# An antibody Fv against an Arc family DNA-binding protein

The starting design is an antibody Fv that sits mainly across strands of its target, an Arc family DNA-binding protein from Periweissella beninensis.

Starting design: VH: EVQLVQSGAEVKKPGESLRISCKGSGYTFTSSFSEWVRQMPGKGLEWMGDIFPKYSVITYSPSFQGHVTISADKSISTAYLQWSSLKASDTAMYYCARLSFAGNTPPIYWGQGTLVTVSS VL: DIVMTQTPLSLPVTPGEPASISCKSSQSLLNTQSNIQALTWYLQKPGQSPQLLIYWASNRASGVPDRFSGSGSGTDFTLKISRVEAEDVGVYYCQNRVNLPYTFGQGTKLEIK

Target: MSDEKRFLLRLSQDLYDQISELARKDHRSVNSYIVNLLAQQLPINNFEDRHIIKQIINGASLDLVNNLVYVNGIYYRFKTDNNLSIDISANYCIVATDGNLLTLQRV

Predicted starting complex, target first:
């Protein structure tokens, strides 16, 4: 089951070349790099549709390579509230947000 | 042992201000949610909102946003519920509750409640 | 708002017999991020504050007797008491914790007899 939308994105060659080189240096696909950039720019502004405080995230769903998690249709960056690394076998509670950055507390 | 101790019962008149308190002990207050729940006389429970003190994250139920203020004082592990101008319809029992999944079971503990009576 | 509907609203039970309380939600309580059913059960005994019984639909809180069990998923949840005891009297509430506001059911009053 996929909750992904596919569409054609047109970029200038110059922009594509820049993104492609940055993605390569960061050891990511072009798609992953673009998704990460877009996620960093999408702040949460709508209380009713995008309120995520107290949501529980399975550690296995956290993308540790790209530092992203997909919540309610939006990619967010994350950190732990105690600076410990993510245990993929654990669950995490969202206890704070700062723009598209989530603070996670281990459950 | 986790404990939540609330301030004593209040008898107030319409238009007066009030702040009631909930002091938590036996857990890390700043890293737990402190929630407020209203129970009107003879009625069920209504979630009002909460605070996560470490990051000062406050969330209100839409029904209570603008009508009450939730706050906390981390230095004394105390959460507050406050009205600037009470109405007779604010007469109710008010409970605080602590929510945390971080290494604790049960994840939810309740205070003993604070009865607020507002009458002319 | 997610509407939580409990049935029955009044539940007289003979001691030693089972009891069952239904809680239906107007929307799914499944948290798809963690596959958790975000449904909580409480008991409010006469003159007392509520106490946690079950969280995440089926997890019994520490110190809660094993005669209490919770089940269900999506929009349909059940609290069962295998053998009712006198100390079980009070009002039982379910609560949605999947989305704001975290609404409660109307309560089910369990009484002996």
């Amino acid at each position: 089951m996929s909750d992904e939308k596919r569409f054609l994105l047109r970029l200038s060659q110059d922009l594509y070349d820049q993104i492609s080189e940055l993605a390569r240096k960061d050891h990511r696909s072009v798609n992953s790099y673009i998704v990460n950039l877009l996620a960093q720019q999408l702040p949460i502004n709508n209380f009713e549709d995008r309120h995520i405080i107290k949501q529980i995230i399975n550690g296995a769903s956290l993308d540790l390579v790209n530092n992203l998690v997909y919540v309610n249709g939006i990619y967010y960056r994350f950190k732990t509230d105690n600076n410990l690394s993510i245990d993929i076998s654990a669950n995490y509670c969202i206890v704070a947000t700062d723009g598209n950055l989530l603070t996670l507390q281990r459950v | 042992e986790v404990q939540l101790v609330q301030s004593g019962a209040e008898v107030k008149k319409p238009g007066e201000s009030l702040r009631i308190s909930c002091k938590g002990s036996g857990y890390t207050f700043t890293s737990s949610f402190s929630e407020w729940v209203r129970q009107m006389p003879g009625k069920g429970l209504e979630w009002m909102g909460d605070i996560f003190p470490k990051y000062s994250v406050i969330t209100y139920s839409p029904s209570f946003q603008g009508h009450v203020t939730i706050s906390a004082d981390k230095s004394i592990s105390t959460a507050y519920l406050q009205w600037s101008s009470l109405k007779a319809s604010d007469t109710a029992m008010y409970y605080c509750a602590r929510l945390s999944f971080a290494g604790n079971t049960p994840p939810i503990y309740w205070g003993q409640g604070t009865l607020v009576t507002v009458s002319s | 708002d997610i509407v939580m509907t409990q049935t029955p609203l009044s539940l007289p039970v003979t001691p030693g017999e089972p009891a069952s309380i239904s809680c239906k939600s107007s929307q799914s309580l499944l948290n798809t991020q963690s596959n958790i059913q975000a449904l909580t059960w409480y008991l409010q005994k006469p003159g007392q504050s509520p106490q946690l019984l079950i969280y995440w639909a089926s997890n019994r809180a520490s110190g809660v007797p094993d005669r209490f069990s919770g089940s269900g998923s999506g929009t349909d949840f059940t609290l069962k008491i295998s053998r009712v005891e006198a100390e079980d009297v009070g009002v039982y509430y379910c609560q949605n914790r999947v989305n704001l506001p975290y609404t409660f059911g109307q309560g089910t009053k369990l009484e002996i007899k």

All structures and binding effects here are computed; none is measured. Numbering runs sequentially along each chain, not by an antibody scheme, and binder residues are marked heavy or light.

Heavy F33, F52, Y55 and V57 cover a patch formed by target I53, V95 and A96. Target K54 forms salt bridges with heavy E35 and D50, with heavy L99, light Y102 and light R97 close by. Light CDR1 follows target I56 to N58, while heavy F101 touches target I56 and V107. Each trial modifies the best design so far, called the reference.

## Trial 1

Q: Does light I36Y confer improved recognition of the target?

A: No, predicted recognition worsens. Isoleucine rests against target I56; tyrosine keeps that contact and adds a hydrogen bond to target N91. The contacts do not explain the decline.

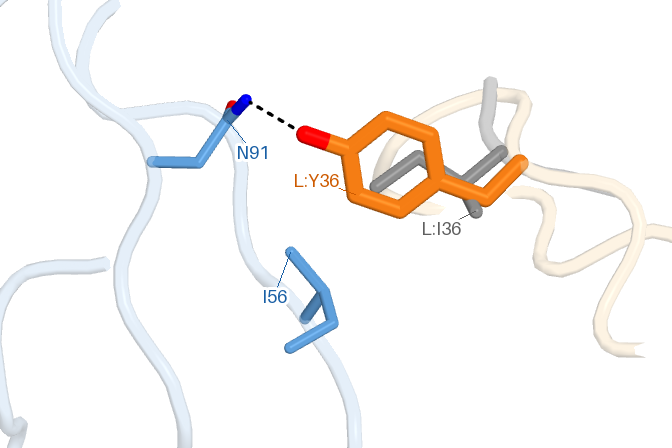
Light I36Y beside target I56 and N91, with the old side chain gray, the new one orange and target residues blue. Dashes in these pictures mark polar contacts in a single prediction; the description keeps to bonds found in a majority of the models.

## Trial 2

Q: Should I expect heavy S31N, K54A and Y55E with light W56Y to boost binding?

A: No, expect a steep decline. In the reference, heavy S31 and K54 hydrogen-bond to target Q105 and D81, heavy Y55 covers target D81, V95, A96 and T103, and light W56 meets target V107. The variant cannot be placed reliably. Glutamate may suit that partly acidic, partly nonpolar surface poorly.

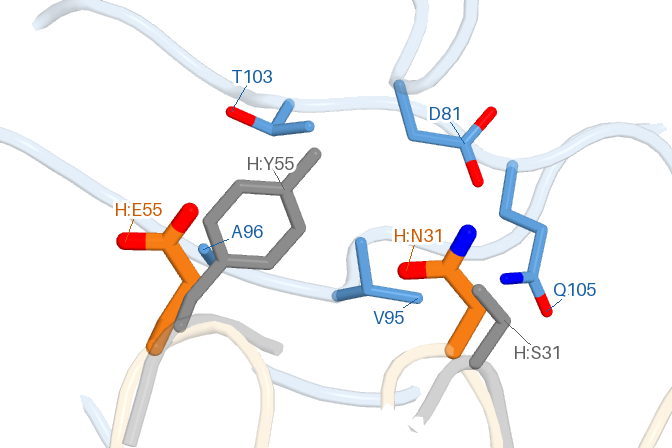
Heavy Y55E and S31N with target D81, V95, A96, T103 and Q105.

## Trial 3

Q: Does binding survive heavy F33L and L99Y with light R97K intact?

A: No, it is predicted to weaken sharply. All three original residues border target K54, and heavy F33 also covers target I53 and V95. The new arrangement is uncertain, but redistributing bulk around the lysine may spoil the fit.

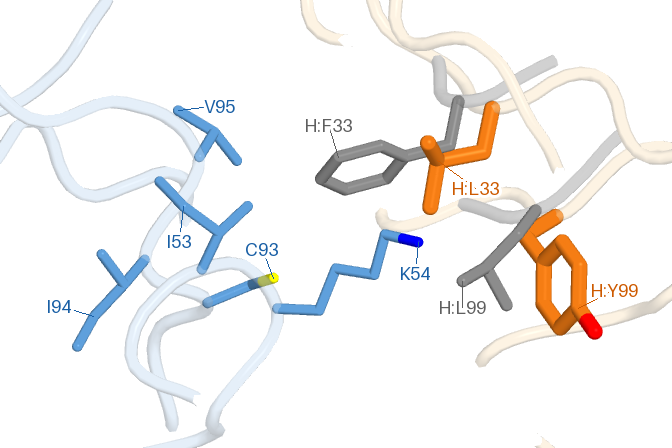
Heavy F33L and L99Y with target I53, K54 and V95.

## Trial 4

Q: Is light Y102E a gain-of-affinity replacement?

A: Yes, predicted affinity improves. Tyrosine lies against target K54, whereas glutamate forms a salt bridge with it. Another negative charge, alongside heavy E35 and D50, probably complements the lysine better. This variant becomes the reference.

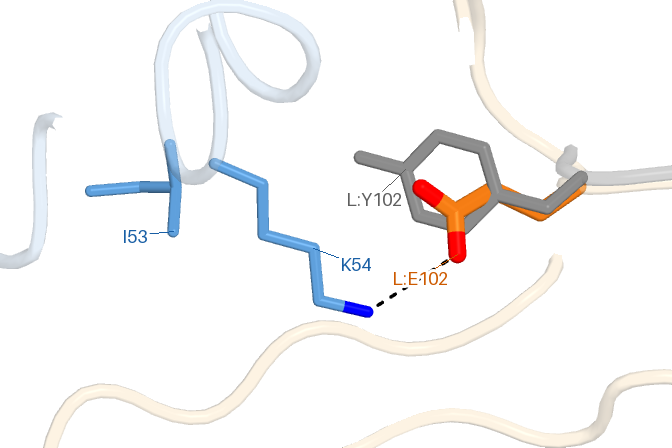
Light Y102E with target I53 and K54.

## Trial 5

Q: What happens to binding with heavy V57P and light S34W, R97N and L100E?

A: It likely falls a long way. In the reference, heavy V57 touches target I53 and A96, light S34 bonds to the target I56 backbone, and light L100 meets target R50 and H51. No dependable pose emerges. Disturbing these contacts may outweigh removing light R97's positive charge near target K54.

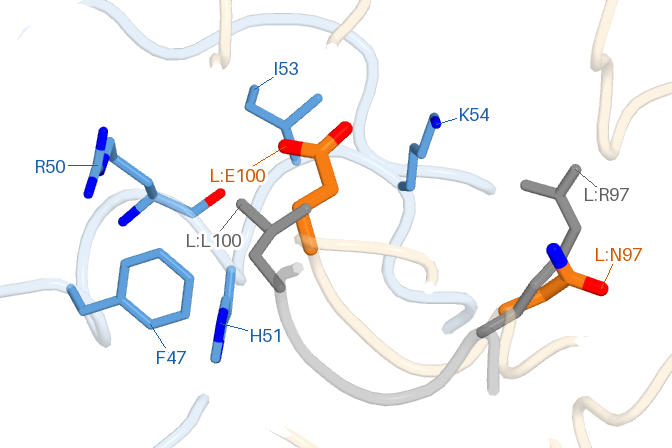
Light L100E and R97N, overlaid on the reference pose, with target R50, H51 and K54.

## Trial 6

Q: Is light P101I predicted to improve on the reference?

A: No, it is a large predicted step backward. Neither residue touches the target steadily, and light R97 no longer sits near target K54. The contacts offer no explanation, though proline's rigid ring may help shape light CDR3.

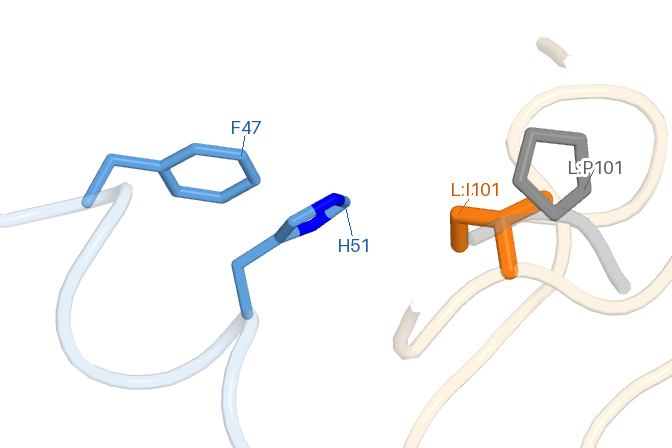
Light P101I with target F47 and H51.

## Trial 7

Q: Do heavy S31H and F33Q with light L100V improve recognition?

A: No, modelled recognition worsens greatly. Heavy S31 originally bonds to target Q105, heavy F33 covers target I53, K54 and V95, and light L100 touches target R50 and H51. The new contacts are unresolved, but polar glutamine is plausibly a poor substitute for a ring on nonpolar surface.

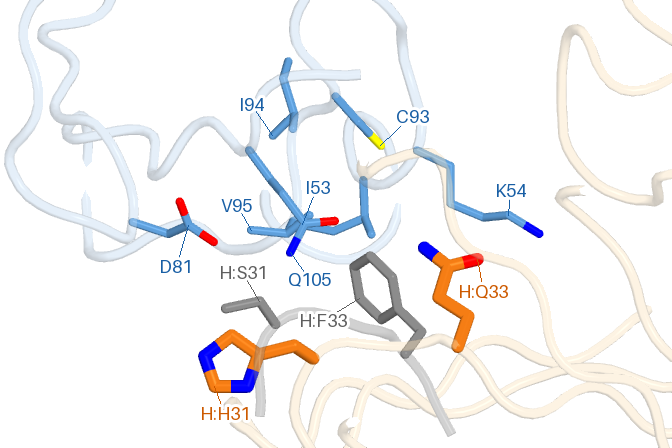
Heavy F33Q and S31H with target I53, K54, V95 and Q105.

## Trial 8

Q: Should I expect light Q33T, S34Q, N99L and P101L to boost binding?

A: No, expect a large decline. Light T33 and Q34 still touch the target, but their predecessors' hydrogen bonds to its backbone at I56, N58 and Y70 vanish. Light N99's bond to target H51 also goes, as do contacts from light I36 and W56. Light position 101 still makes no steady contact, although losing its proline may matter again.

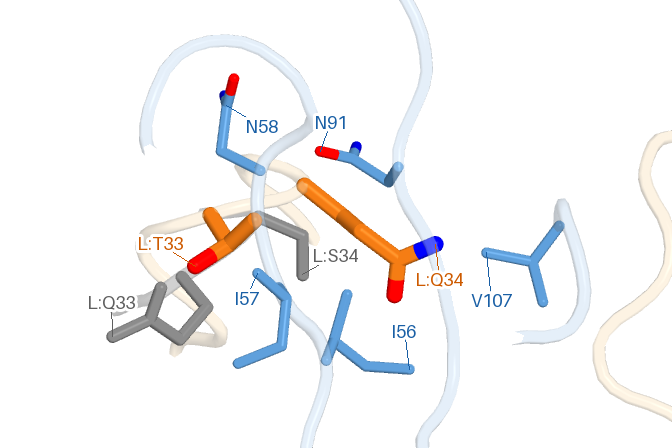
Light Q33T and S34Q with target I56, I57 and N58, the reference overlaid on the new pose.

## Trial 9

Q: Does binding survive heavy F101Y with light T32S and Q33N intact?

A: Yes, and it is predicted to improve. Heavy Y101 keeps the ring contacts with target I56 and V107, and light position 32 still has no steady partner. Light N33 retains bonds to the target N58 and Y70 backbone and adds one to target S61. The shorter amide may fit better, but its effect is not isolated. All three replacements carry forward.

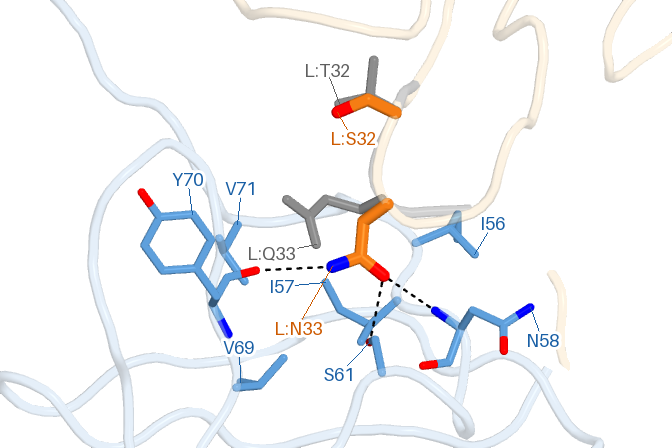
Light Q33N and T32S with target I57, N58, S61 and Y70.

## Trial 10

Q: What happens to binding with heavy F33S, D50K and L99V plus light E102I?

A: It likely drops sharply. All four original residues contact target K54, the acidic ones through salt bridges. The variant's placement is uncertain, but removing both acids and adding a lysine probably makes the site hostile to a positive charge.

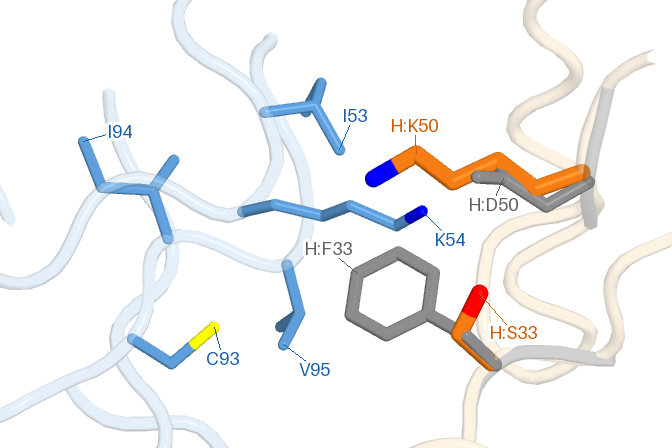
Heavy F33S and D50K, overlaid on the reference pose, with target I53, K54 and V95.

## Trial 11

Q: Is light N31S a gain-of-affinity replacement?

A: No, predicted affinity is about unchanged. Serine, like asparagine, bonds to the target I56 backbone, so either small polar residue seems adequate. Nearby, light N33 rearranges its bond to target N58 and loses the one to target S61. The reference keeps light N31.

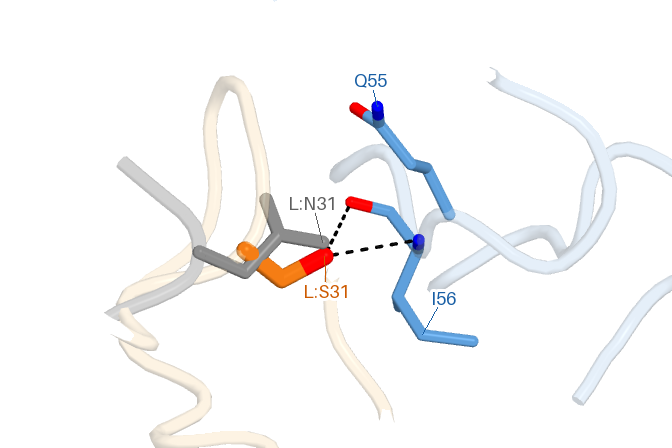
Light N31S with target Q55 and I56.

## Trial 12

Q: Are heavy F33W, T59D and L99I with light R97S predicted to improve on the reference?

A: No, they are a predicted step backward. Heavy W33 adds contact with target C93, and light S97 removes a like charge near target K54. However, heavy D59 gives up target H51 and only grazes I53, heavy I99 loses target K54, and heavy Y101 leaves target I56. The lost packing may outweigh the gains.

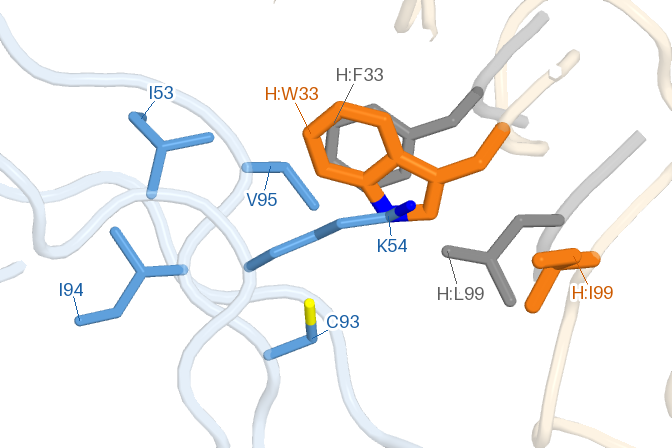
Heavy F33W and L99I with target I53, K54, C93 and V95.

## Trial 13

Q: Do heavy F33L, Y55T and L99I confer improved recognition?

A: No, computed recognition is far worse. In the reference, both rings cover target V95, heavy Y55 also bonds to target D81, and heavy L99 touches target K54. The variant has no trustworthy pose; smaller side chains may leave the nonpolar patch poorly covered.

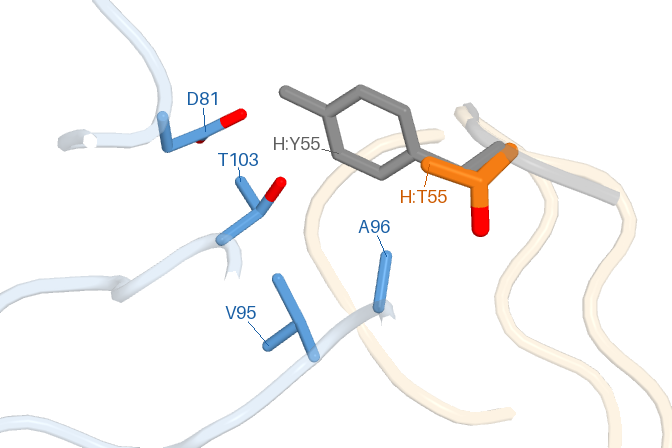
Heavy Y55T, overlaid on the reference pose, with target D81, V95, A96 and T103.

## Trial 14

Q: Should I expect heavy F52I and Y101F with light L100A and E102Y to boost binding?

A: No, expect a severe decline. Light E102Y removes the acid paired with target K54, undoing an earlier gain. The other replacements trim side chains touching target V95, I56, V107 and H51. With no reliable pose, their shares of the loss are unclear.

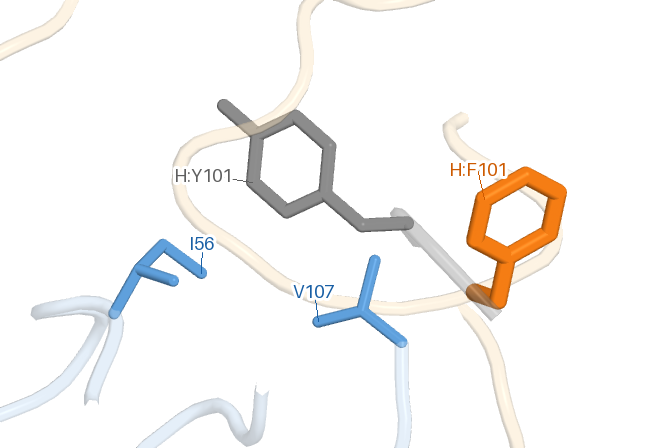
Heavy Y101F with target I56 and V107.

## Trial 15

Q: Does binding survive heavy F52Y and A102L with light S34I and E102R intact?

A: No, predicted binding weakens greatly. Heavy F52 and A102 originally touch target V95 and Q105. The new geometry is uncertain, but light I34 lacks the hydroxyl suited to bonding the target I56 backbone, and light R102 may repel target K54 where glutamate attracts it.

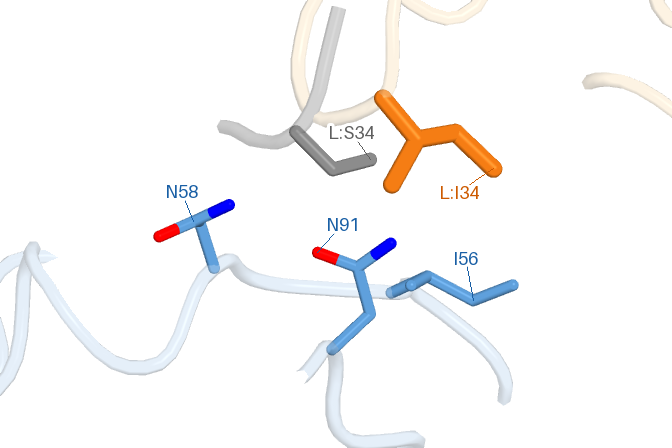
Light S34I with target I56, N58 and N91.

## Trial 16

Q: Do heavy V57T, G103N and P107I with light R97A bring a gain in affinity?

A: Yes, predicted affinity improves. Heavy T57 keeps valine's contact with target I53, shifts from A96 to V95, and bonds to the V95 backbone. Light A97 removes the positive charge beside target K54. Heavy N103 only brushes target V107, and heavy I107 makes no steady contact. The new bond and reduced repulsion are plausible causes, though neither is isolated. All four replacements enter the reference.

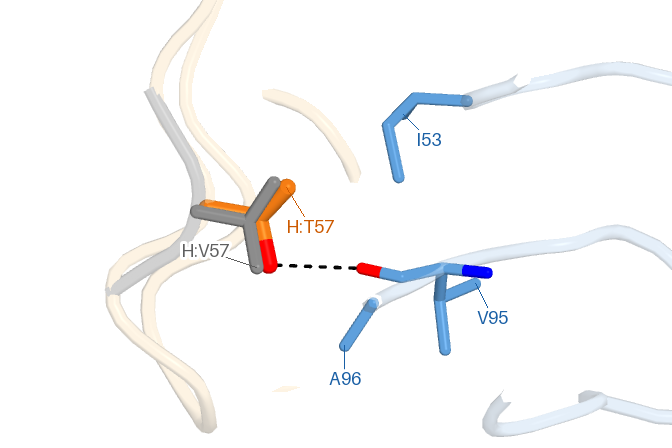
Heavy V57T with target I53, V95 and A96, the earlier binder overlaid on the new pose.

## Trial 17

Q: What happens to binding in the light N99K variant?

A: It likely stays put. Asparagine only skims target Q55, while lysine rests against target E48. Meanwhile, light N33 exchanges hydrogen bonds and heavy T59 loses target I53, so gains and losses may cancel. The reference is unchanged.

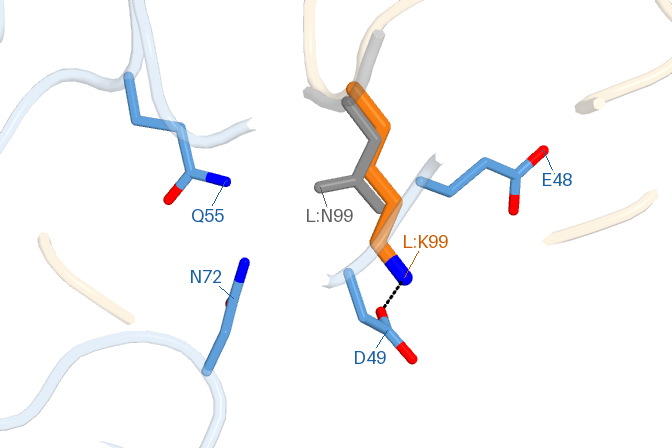
Light N99K with target E48, D49, Q55 and N72.

## Trial 18

Q: Are heavy F33Y, F52I and Y55S with light L100W predicted to improve on the reference?

A: No, the prediction is a major step backward. Heavy Y33 and S55 bond to the target backbone at I94 and V95, and light W100 still touches target H51. Yet heavy Y33 loses target I53, heavy I52 loses target Q105, and heavy Y55's broad packing disappears, along with hydrogen bonds from heavy S31, K54 and T57. The new bonds apparently cannot compensate.

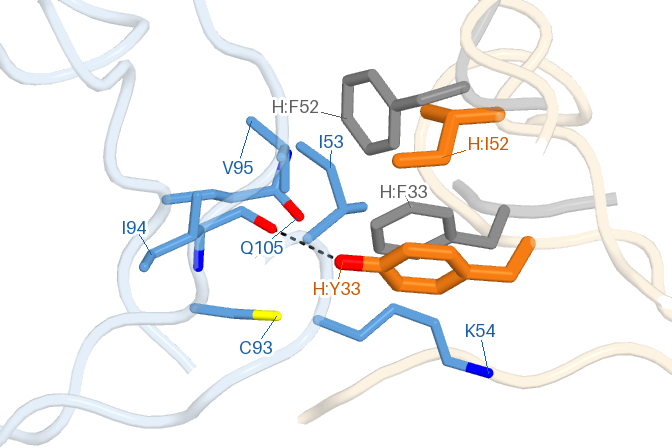
Heavy F33Y and F52I with target I53, K54, I94, V95 and Q105.

## What the target wants from a binder

The best design comes from trial 16 and is predicted to bind far better than the start. It carries heavy V57T, F101Y, G103N and P107I with light T32S, Q33N, R97A and Y102E.

Final design: VH: EVQLVQSGAEVKKPGESLRISCKGSGYTFTSSFSEWVRQMPGKGLEWMGDIFPKYSTITYSPSFQGHVTISADKSISTAYLQWSSLKASDTAMYYCARLSYANNTPIIYWGQGTLVTVSS VL: DIVMTQTPLSLPVTPGEPASISCKSSQSLLNSNSNIQALTWYLQKPGQSPQLLIYWASNRASGVPDRFSGSGSGTDFTLKISRVEAEDVGVYYCQNAVNLPETFGQGTKLEIK

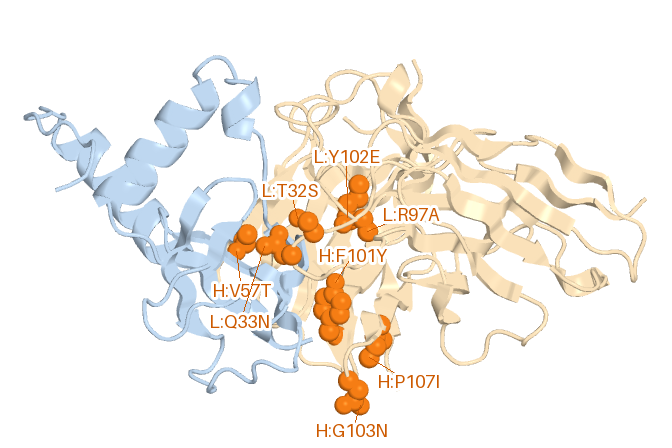
The final complex, with the target pale blue, the binder pale orange and side chains that differ from the start as orange spheres.

The predictions favor acids around target K54: heavy E35, heavy D50 and light E102, the last being the only gain traced to a single replacement. Neutral alanine at light 97 fits that picture, although removing the arginine does not rescue every combination.

Over the target I53 and V95 patch, they favor the rings of heavy F33, F52 and Y55, with heavy T57 reaching the backbone. Along target I56 to N58, they favor small hydrogen-bonding residues at light 31, 33 and 34, with light I36 and aromatic heavy Y101 against target I56. Most of these preferences are inferred from grouped replacements.

The predictions argue against positive charge near target K54, shrinking the heavy-chain rings, adding bulk at light 34 or 36, and replacing light P101, which appears to matter without steadily touching the target.